# Substitutions in a minibinder against a phosphoglycerate mutase family protein

Target, from Butyrivibrio proteoclasticus: MGLVFYEKNREDIMKIYFARHGQTDWNILRKVQGTTDIPLNETGMLQANELCQYLQDNHISFAKIYTSYQIRARQTAQIIDWHFHTGFEVVNGLEEMNLGLFEALDNILEQYDTSSDQNLLIISHGAVIMTLIAMNNNIPFEQSHTIAVENARPIEFTIEELYEIKRRLN

Starting binder: MDWLELLKELTGEDNERRRRRIYAAVQFVAKLWGYELTEETFPELLSAVLIMFKDDDYFDDDDDQ

Predicted complex (target, then binder):
């Protein structure tokens, strides 16, 4: 067994938790009223509370919540913030399937000592989280649609894992 | 190749902003997974992207364009 004592364990490094916003009634409200920003439905609010319970039950702590700008994401962040009292902030790009996602992440991380064990919670979207999971686990694109992203379960990443995915864009 | 025009023909999507968001997602996926966009790969990637994002209504615009 080698001596590797200067490296931090996963528990001791900064983690970024991604969680999907709660459910909405997109098809009904968008098609009938032309509304572009649809709030959580009743199931979506229950899902946000289940996410909050999961975070508490698993002793997941974080310094702040960041969310995409959509009402459904902000409501999810607000529900969690009612219990955690960290505050939350809207950051444009967290919903994007393009380079803007990583630009948003870079802007967030500029505010933190990334060598610390402070964690962050990001409220985002199923497709974004599914893509990050697939990339992080080297899942072929043809199989990635089978990845289930539950509305009540955060997904943990390290900064190194996220930047390794970003490097594929270069 | 005019990928936006091909996308319109394949999906029937009349909203230009939605077409551009779908196309941007296809480009992003292609770059992450190392696909080249060709007449053979584009329809398959497009179909998979539409399936992949369906649950969140990701491609529905925030504005009425």
């Amino acid at each position: 067994m080698g001596l590797v004592f200067y490296e931090k364990n996963r528990e001791d490094i900064m983690k970024i938790y991604f969680a999907r916003h709660g459910q909405t009634d997109w098809n009904i409200l968008r098609k009938v009223q032309g509304t572009t920003d649809i709030p959580l439905n009743e199931t979506g609010m229950l899902q946000a509370n289940e996410l909050c319970q999961y975070l508490q039950d698993n002793h997941i702590s974080f310094a702040k919540i960041y969310t995409s700008y959509q009402i459904r994401a902000r409501q999810t962040a607000q529900i969690i913030d009612w219990h955690f009292h960290t505050g939350f902030e809207v950051v444009n790009g967290l919903e994007e399937m393009n380079l803007g996602l990583f630009e948003a992440l870079d802007n967030i991380l500029e505010q933190y000592d990334t060598s610390s064990d402070q964690n962050l919670l990001i409220i985002s979207h199923g497709a974004v989280i599914m893509t990050l999971i697939a990339m992080n686990n080297n899942i072929p694109f043809e199989q990635s649609h089978t990845i289930a992203v539950e509305n009540a379960r955060p997904i943990e990443f390290t900064i190194e894992e996220l930047y390794e995915i970003k490097r594929r864009l270069n | 190749m005019d990928w936006l025009e091909l996308l319109k023909e394949l999906t029937g999507e009349d909203n230009e902003r939605r077409r551009r968001r779908i196309y941007a997602a296809v480009q992003f996926v292609a770059k992450l997974w190392g696909y080249e966009l060709t007449e053979e790969t584009f329809p398959e990637l497009l179909s998979a992207v539409l399936i992949m994002f369906k649950d969140d209504d990701y491609f529905d615009d925030d504005d009425d364009q």

All structures and binding effects described here are computed and await experimental testing.

## Round 1

Changing Y to W at position 58 and D to A at position 60 is predicted to strengthen binding, and this variant becomes the current lead. W58 gives up the tyrosine's hydrogen bond to the target's M97 backbone, while A60 stays against target W26 but leaves R30. The gain may come from new contacts elsewhere, binder A25 with target M97 and binder F28 with target F102.

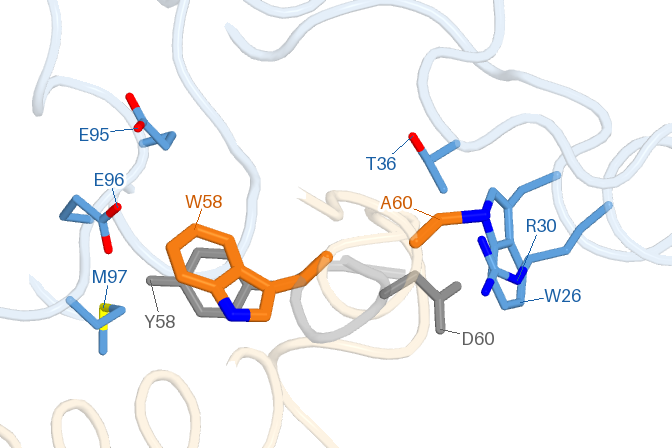
D to A at 60 and Y to W at 58 near target W26, R30 and M97, with old side chains gray, new ones orange and target residues blue. Here and below, any dashes link polar atoms that lie close in one sampled model; some don't hold up in repeat predictions, and the text doesn't count them.

## Round 2

For L to S at position 32 and L to T at position 45, the predicted verdict is much worse. The leucines lie against target M135 and L169, and against F141, respectively. Small polar replacements probably cover these hydrophobic surfaces poorly, and no reliable complex emerges.

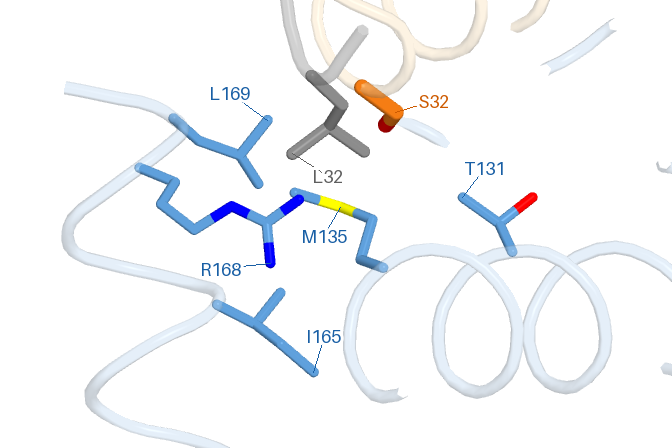
L to S at 32 beside target M135, I165 and L169.

## Round 3

After R to T at position 21 and I to V at position 51, the binder shows a large predicted loss of affinity. Its placement becomes uncertain. Threonine cannot reproduce R21's salt bridge to target E96, a likelier cause than shortening I51, which only grazes target H145.

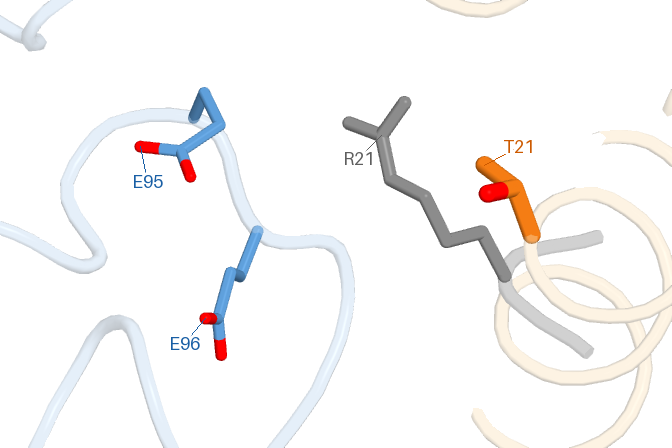
R to T at 21 near target E95 and E96.

## Round 4

With A to T at position 48 and D to G at position 61, the binder is expected to bind more tightly, and both substitutions carry forward. T48 remains against target F141. G61 trades the aspartate's interactions with target Q70 and R72 for a main-chain hydrogen bond to T36, perhaps helped by glycine's flexibility. Binder I51 and M52 also settle against target H145.

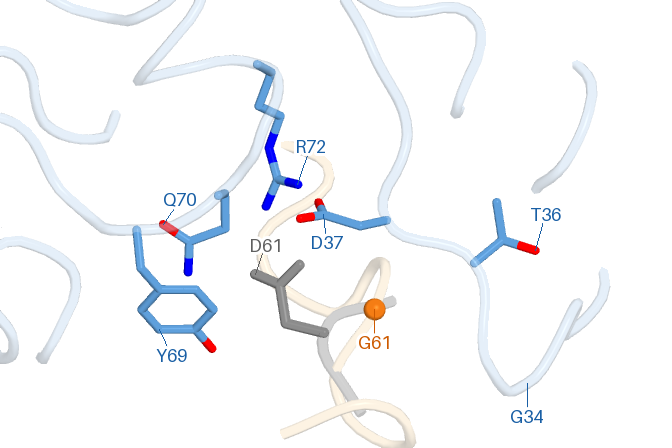
D to G at 61 among target T36, Q70 and R72.

## Round 5

With W to F at position 33 and D to N at position 57, the modelled hold on the target loosens. F33 occupies the same hydrophobic site but lacks the indole NH that bonds to the target's I139 backbone. Neutral N57 loses the salt bridge to target R72 and hydrogen bonds to H21 and T24. Either loss could be responsible.

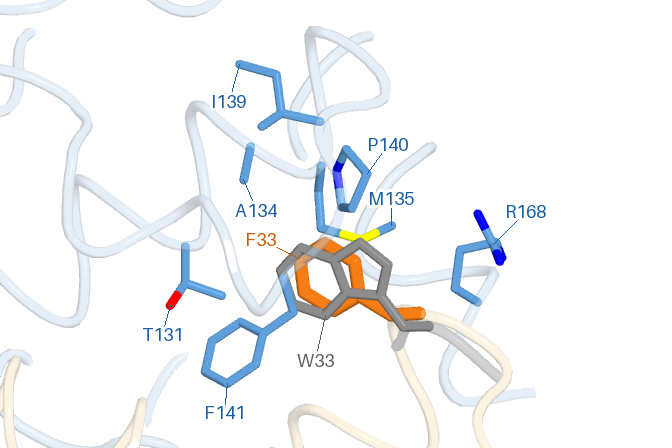
W to F at 33 among target M135, I139 and F141.

## Round 6

The variant with R to Y at position 17, L to I at 45, K to I at 54 and D to Q at 64 is predicted to bind less strongly than the current lead. I45 still meets target F141, and the other positions make little contact before or after. Binder A25 and A60 slip from target M97 and W26, for reasons the local contacts do not reveal.

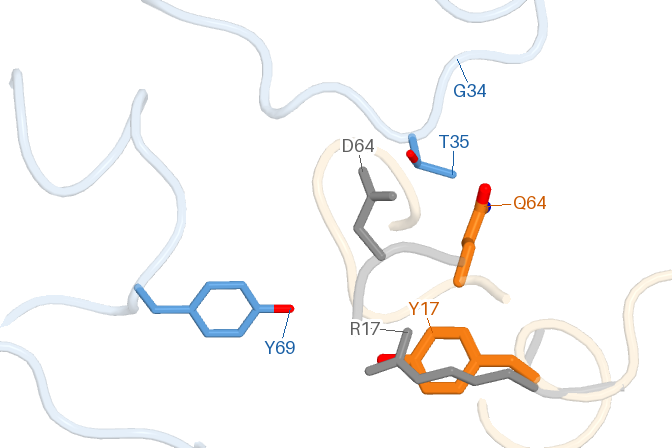
D to Q at 64 and R to Y at 17 near target T35 and Y69, with the old binder superposed on the new pose.

## Round 7

The computed verdict on T to W at position 48 and D to L at position 57 is much worse. W48 reaches beyond target F141 to E142 and H145, but L57 abandons the aspartate's entire network with target H21, T24, W26 and R72. A hydrocarbon side chain appears ill suited to this polar site, although the bulky tryptophan may also disturb the fit.

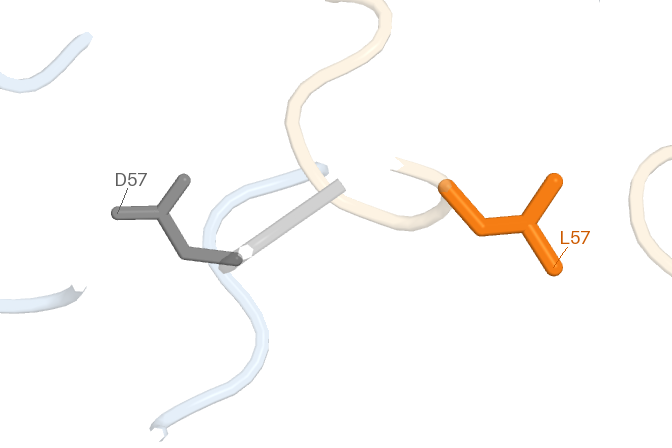
D to L at 57, with the old binder superposed on the new pose and no target residue near enough to draw.

## Round 8

After L to H at position 45 and T to Y at position 48, predicted affinity falls below that of the current lead. Both rings touch target F141, yet binder M52 leaves target H145, and binder L32 and D55 lose backbone hydrogen bonds to target R168 and R20. The added bulk may displace the helix.

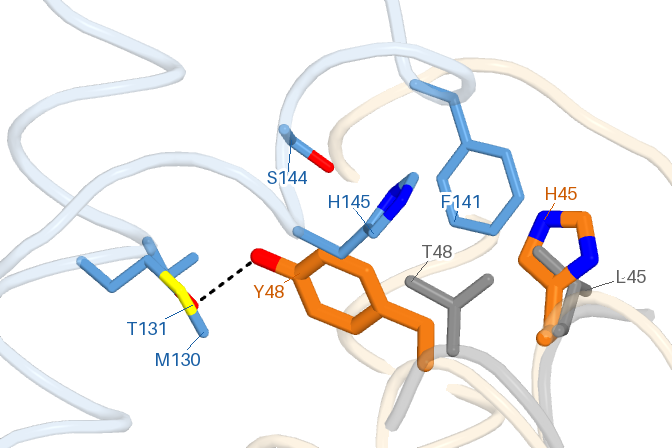
T to Y at 48 and L to H at 45 around target F141 and H145.

## Round 9

With R to Y at position 17 and A to S at position 60, the binder is expected to bind more loosely. Y17 finds no stable partner. S60 gains a hydrogen bond to target R72 but loses alanine's contact with I38, and binder M52 leaves target F141. The polar gain may not repay the lost nonpolar contact.

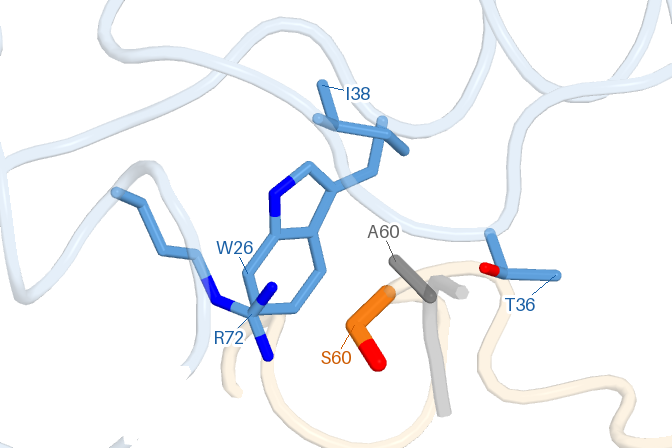
A to S at 60 near target W26, I38 and R72.

## Round 10

With F to L at position 28 and D to H at position 63, the predicted hold loosens sharply, leaving no dependable binding geometry. F28 spans target M97, N98, F102 and L169, a surface leucine may be too small to cover. The substitution at 63 could also disrupt a contact with target T35.

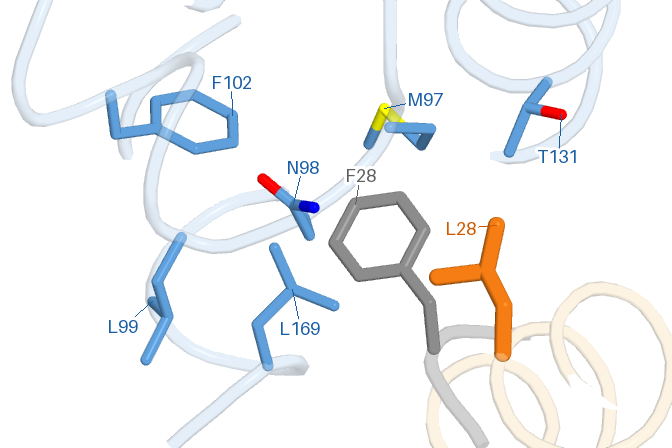
F to L at 28 among target M97, F102 and L169.

## Round 11

The variant with R to W at position 21, L to S at 32, G to A at 61 and Q to I at 65 is predicted to bind far less strongly. It cannot be placed reliably. The charge facing target E96 and the leucine against target M135 and L169 disappear together, echoing rounds 2 and 3 without isolating either effect.

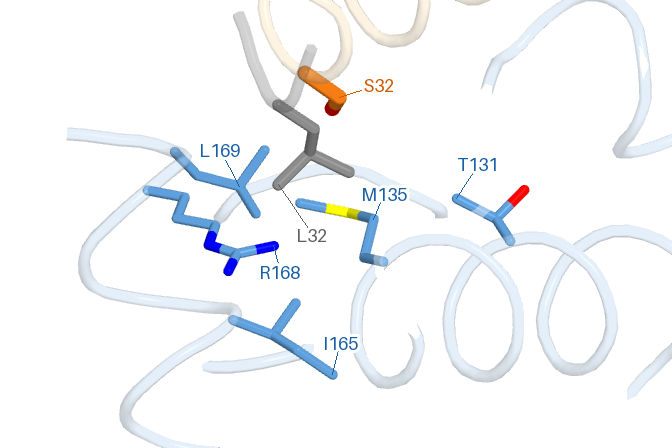
L to S at 32 facing target M135, R168 and L169.

## Round 12

For W to T at position 33, M to I at 52, D to H at 55 and Q to I at 65, the prediction is again much worse, with an unresolved pose. Threonine probably leaves W33's site between target T131, A134, M135, P140 and F141 largely empty. Branched isoleucine may also lack M52's reach across target M130, F141 and H145.

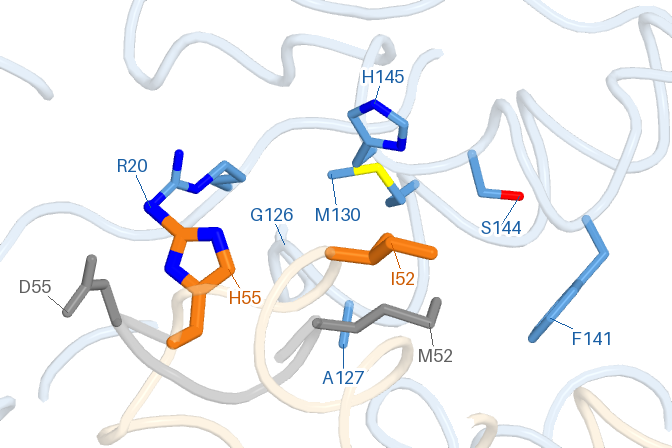
M to I at 52 and D to H at 55 near target R20, M130, F141 and H145.

## Round 13

After R to K at position 21 and V to E at position 29, the computed loss in affinity is large, and no credible complex forms. Lysine keeps a positive charge for target E96, though with different geometry. Glutamate introduces a charge where valine meets target F141, plausibly the greater penalty.

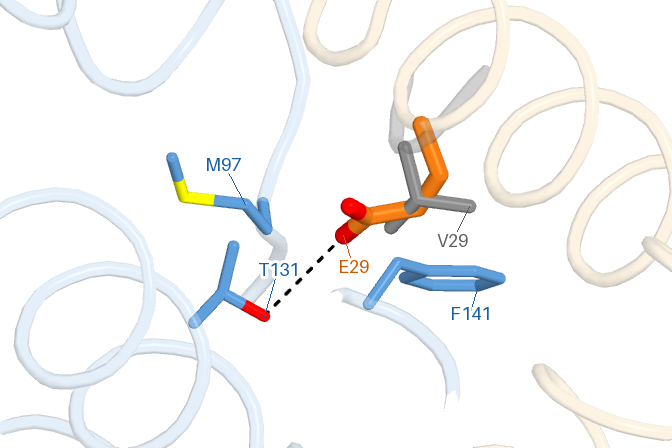
V to E at 29 near target M97, T131 and F141.

## Round 14

With R to Q at position 18 and G to F at position 61, the binder is expected to bind more loosely. Neither residue at 18 engages the target steadily. F61 loses glycine's main-chain bond to target T36 and only brushes R30 and Y69. The bridge from binder R21 to target E96 and the backbone bond from binder D57 to target R72 also vanish, suggesting a wider shift.

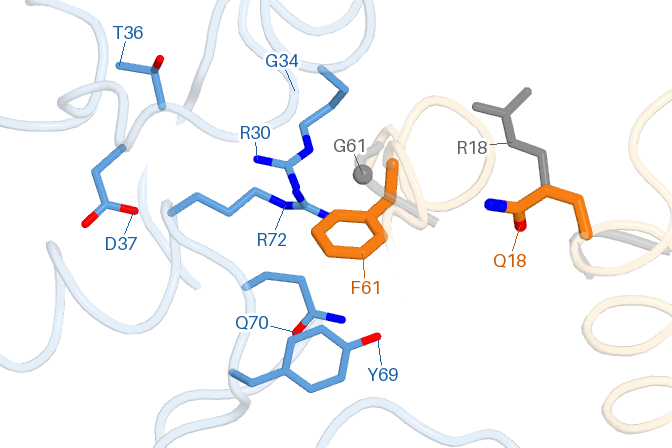
G to F at 61 and R to Q at 18 near target R30, T36, Y69 and R72.

## Round 15

With F to L at position 28 and D to K at position 55, the modelled hold weakens greatly, and the pose is uncertain. D55 bonds to target R20 through its backbone, which need not require aspartate. The shared outcome with round 10 points toward the missing F28 ring.

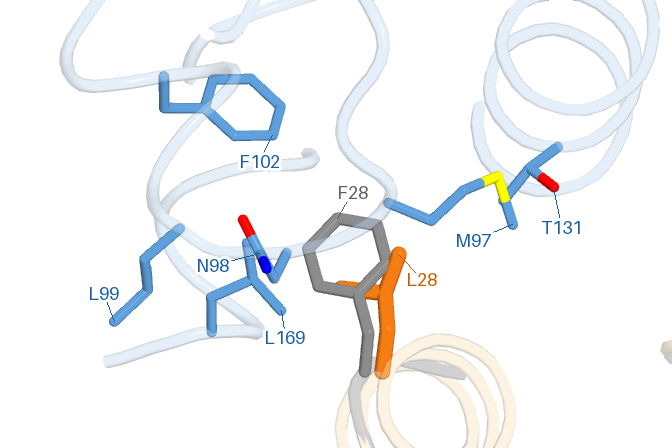
F to L at 28 beside target M97, L99 and F102.

## Round 16

The variant with V to A at position 29, K to E at 54, D to K at 55 and W to Y at 58 is predicted to bind far more strongly, and becomes the current lead. A29 retains contact with target F141, while position 54 remains unengaged. K55 exchanges the backbone bond to target R20 for a hydrogen bond to the H145 backbone, so lysine here is tolerable in this setting.

The restored Y58 replaces tryptophan's bond to the target's E95 backbone with bonds to E96 and the M97 backbone, and rests against M97 and A127. Binder F28, T48 and V49 add contacts with target L99, E142 and F141, respectively. No substitution can be credited alone.

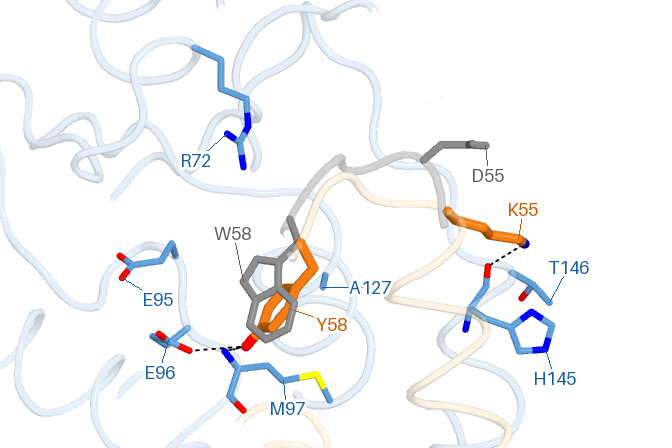
W to Y at 58 and D to K at 55 near target E96, M97, A127 and H145.

## Round 17

For A to M at position 29, L to D at 45, D to N at 56 and D to H at 57, the computed verdict is much worse, without a trustworthy pose. The substitutions remove the carboxylates paired with target R20 and R72, and add bulk and charge beside target F141. Any of these could contribute.

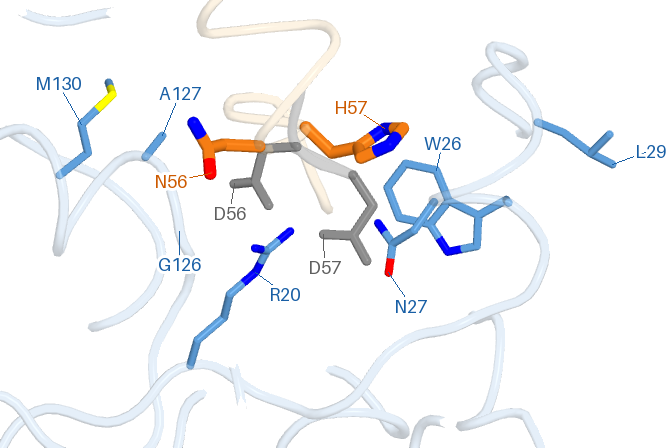
D to N at 56 and D to H at 57 near target R20, W26, G126 and A127.

## What the predictions favor

The round 16 design is the best overall, with predicted binding far stronger than that of the starting binder.

Final binder: MDWLELLKELTGEDNERRRRRIYAAVQFAAKLWGYELTEETFPELLSTVLIMFEKDDYFAGDDDQ

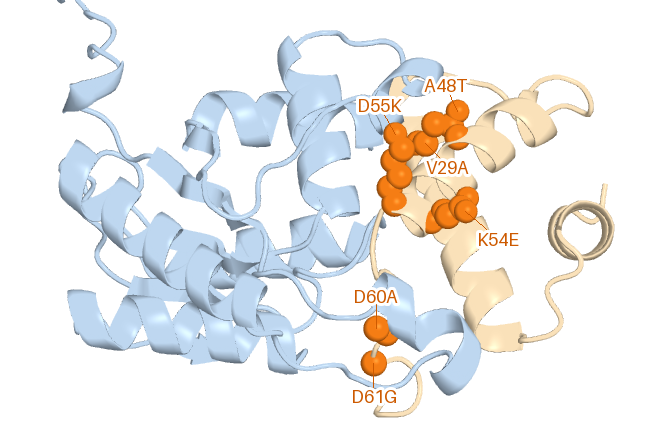
The final complex, with the target pale blue, the binder pale orange and side chains that differ from the start as orange spheres.

Because substitutions always come in groups, individual preferences are inferences. The predictions favor large hydrophobic anchors on the binder: F28 over target M97 and F102, L32 against target M135 and L169, and W33 with its bond to the target's I139 backbone. Around target F141, they favor compact residues at binder positions 29 and 48, leucine at 45 and flexible methionine at 52.

The favored polar pairings join binder R21, D56 and D57 to target E96, R20 and R72, respectively. Binder K55 and Y58 add hydrogen bonds to the target backbone, while small A60 and G61 appear to let the tail lie close. The changes to avoid are shrinking the anchors, crowding or charging the surface facing target F141, enlarging position 61 and removing the paired charges.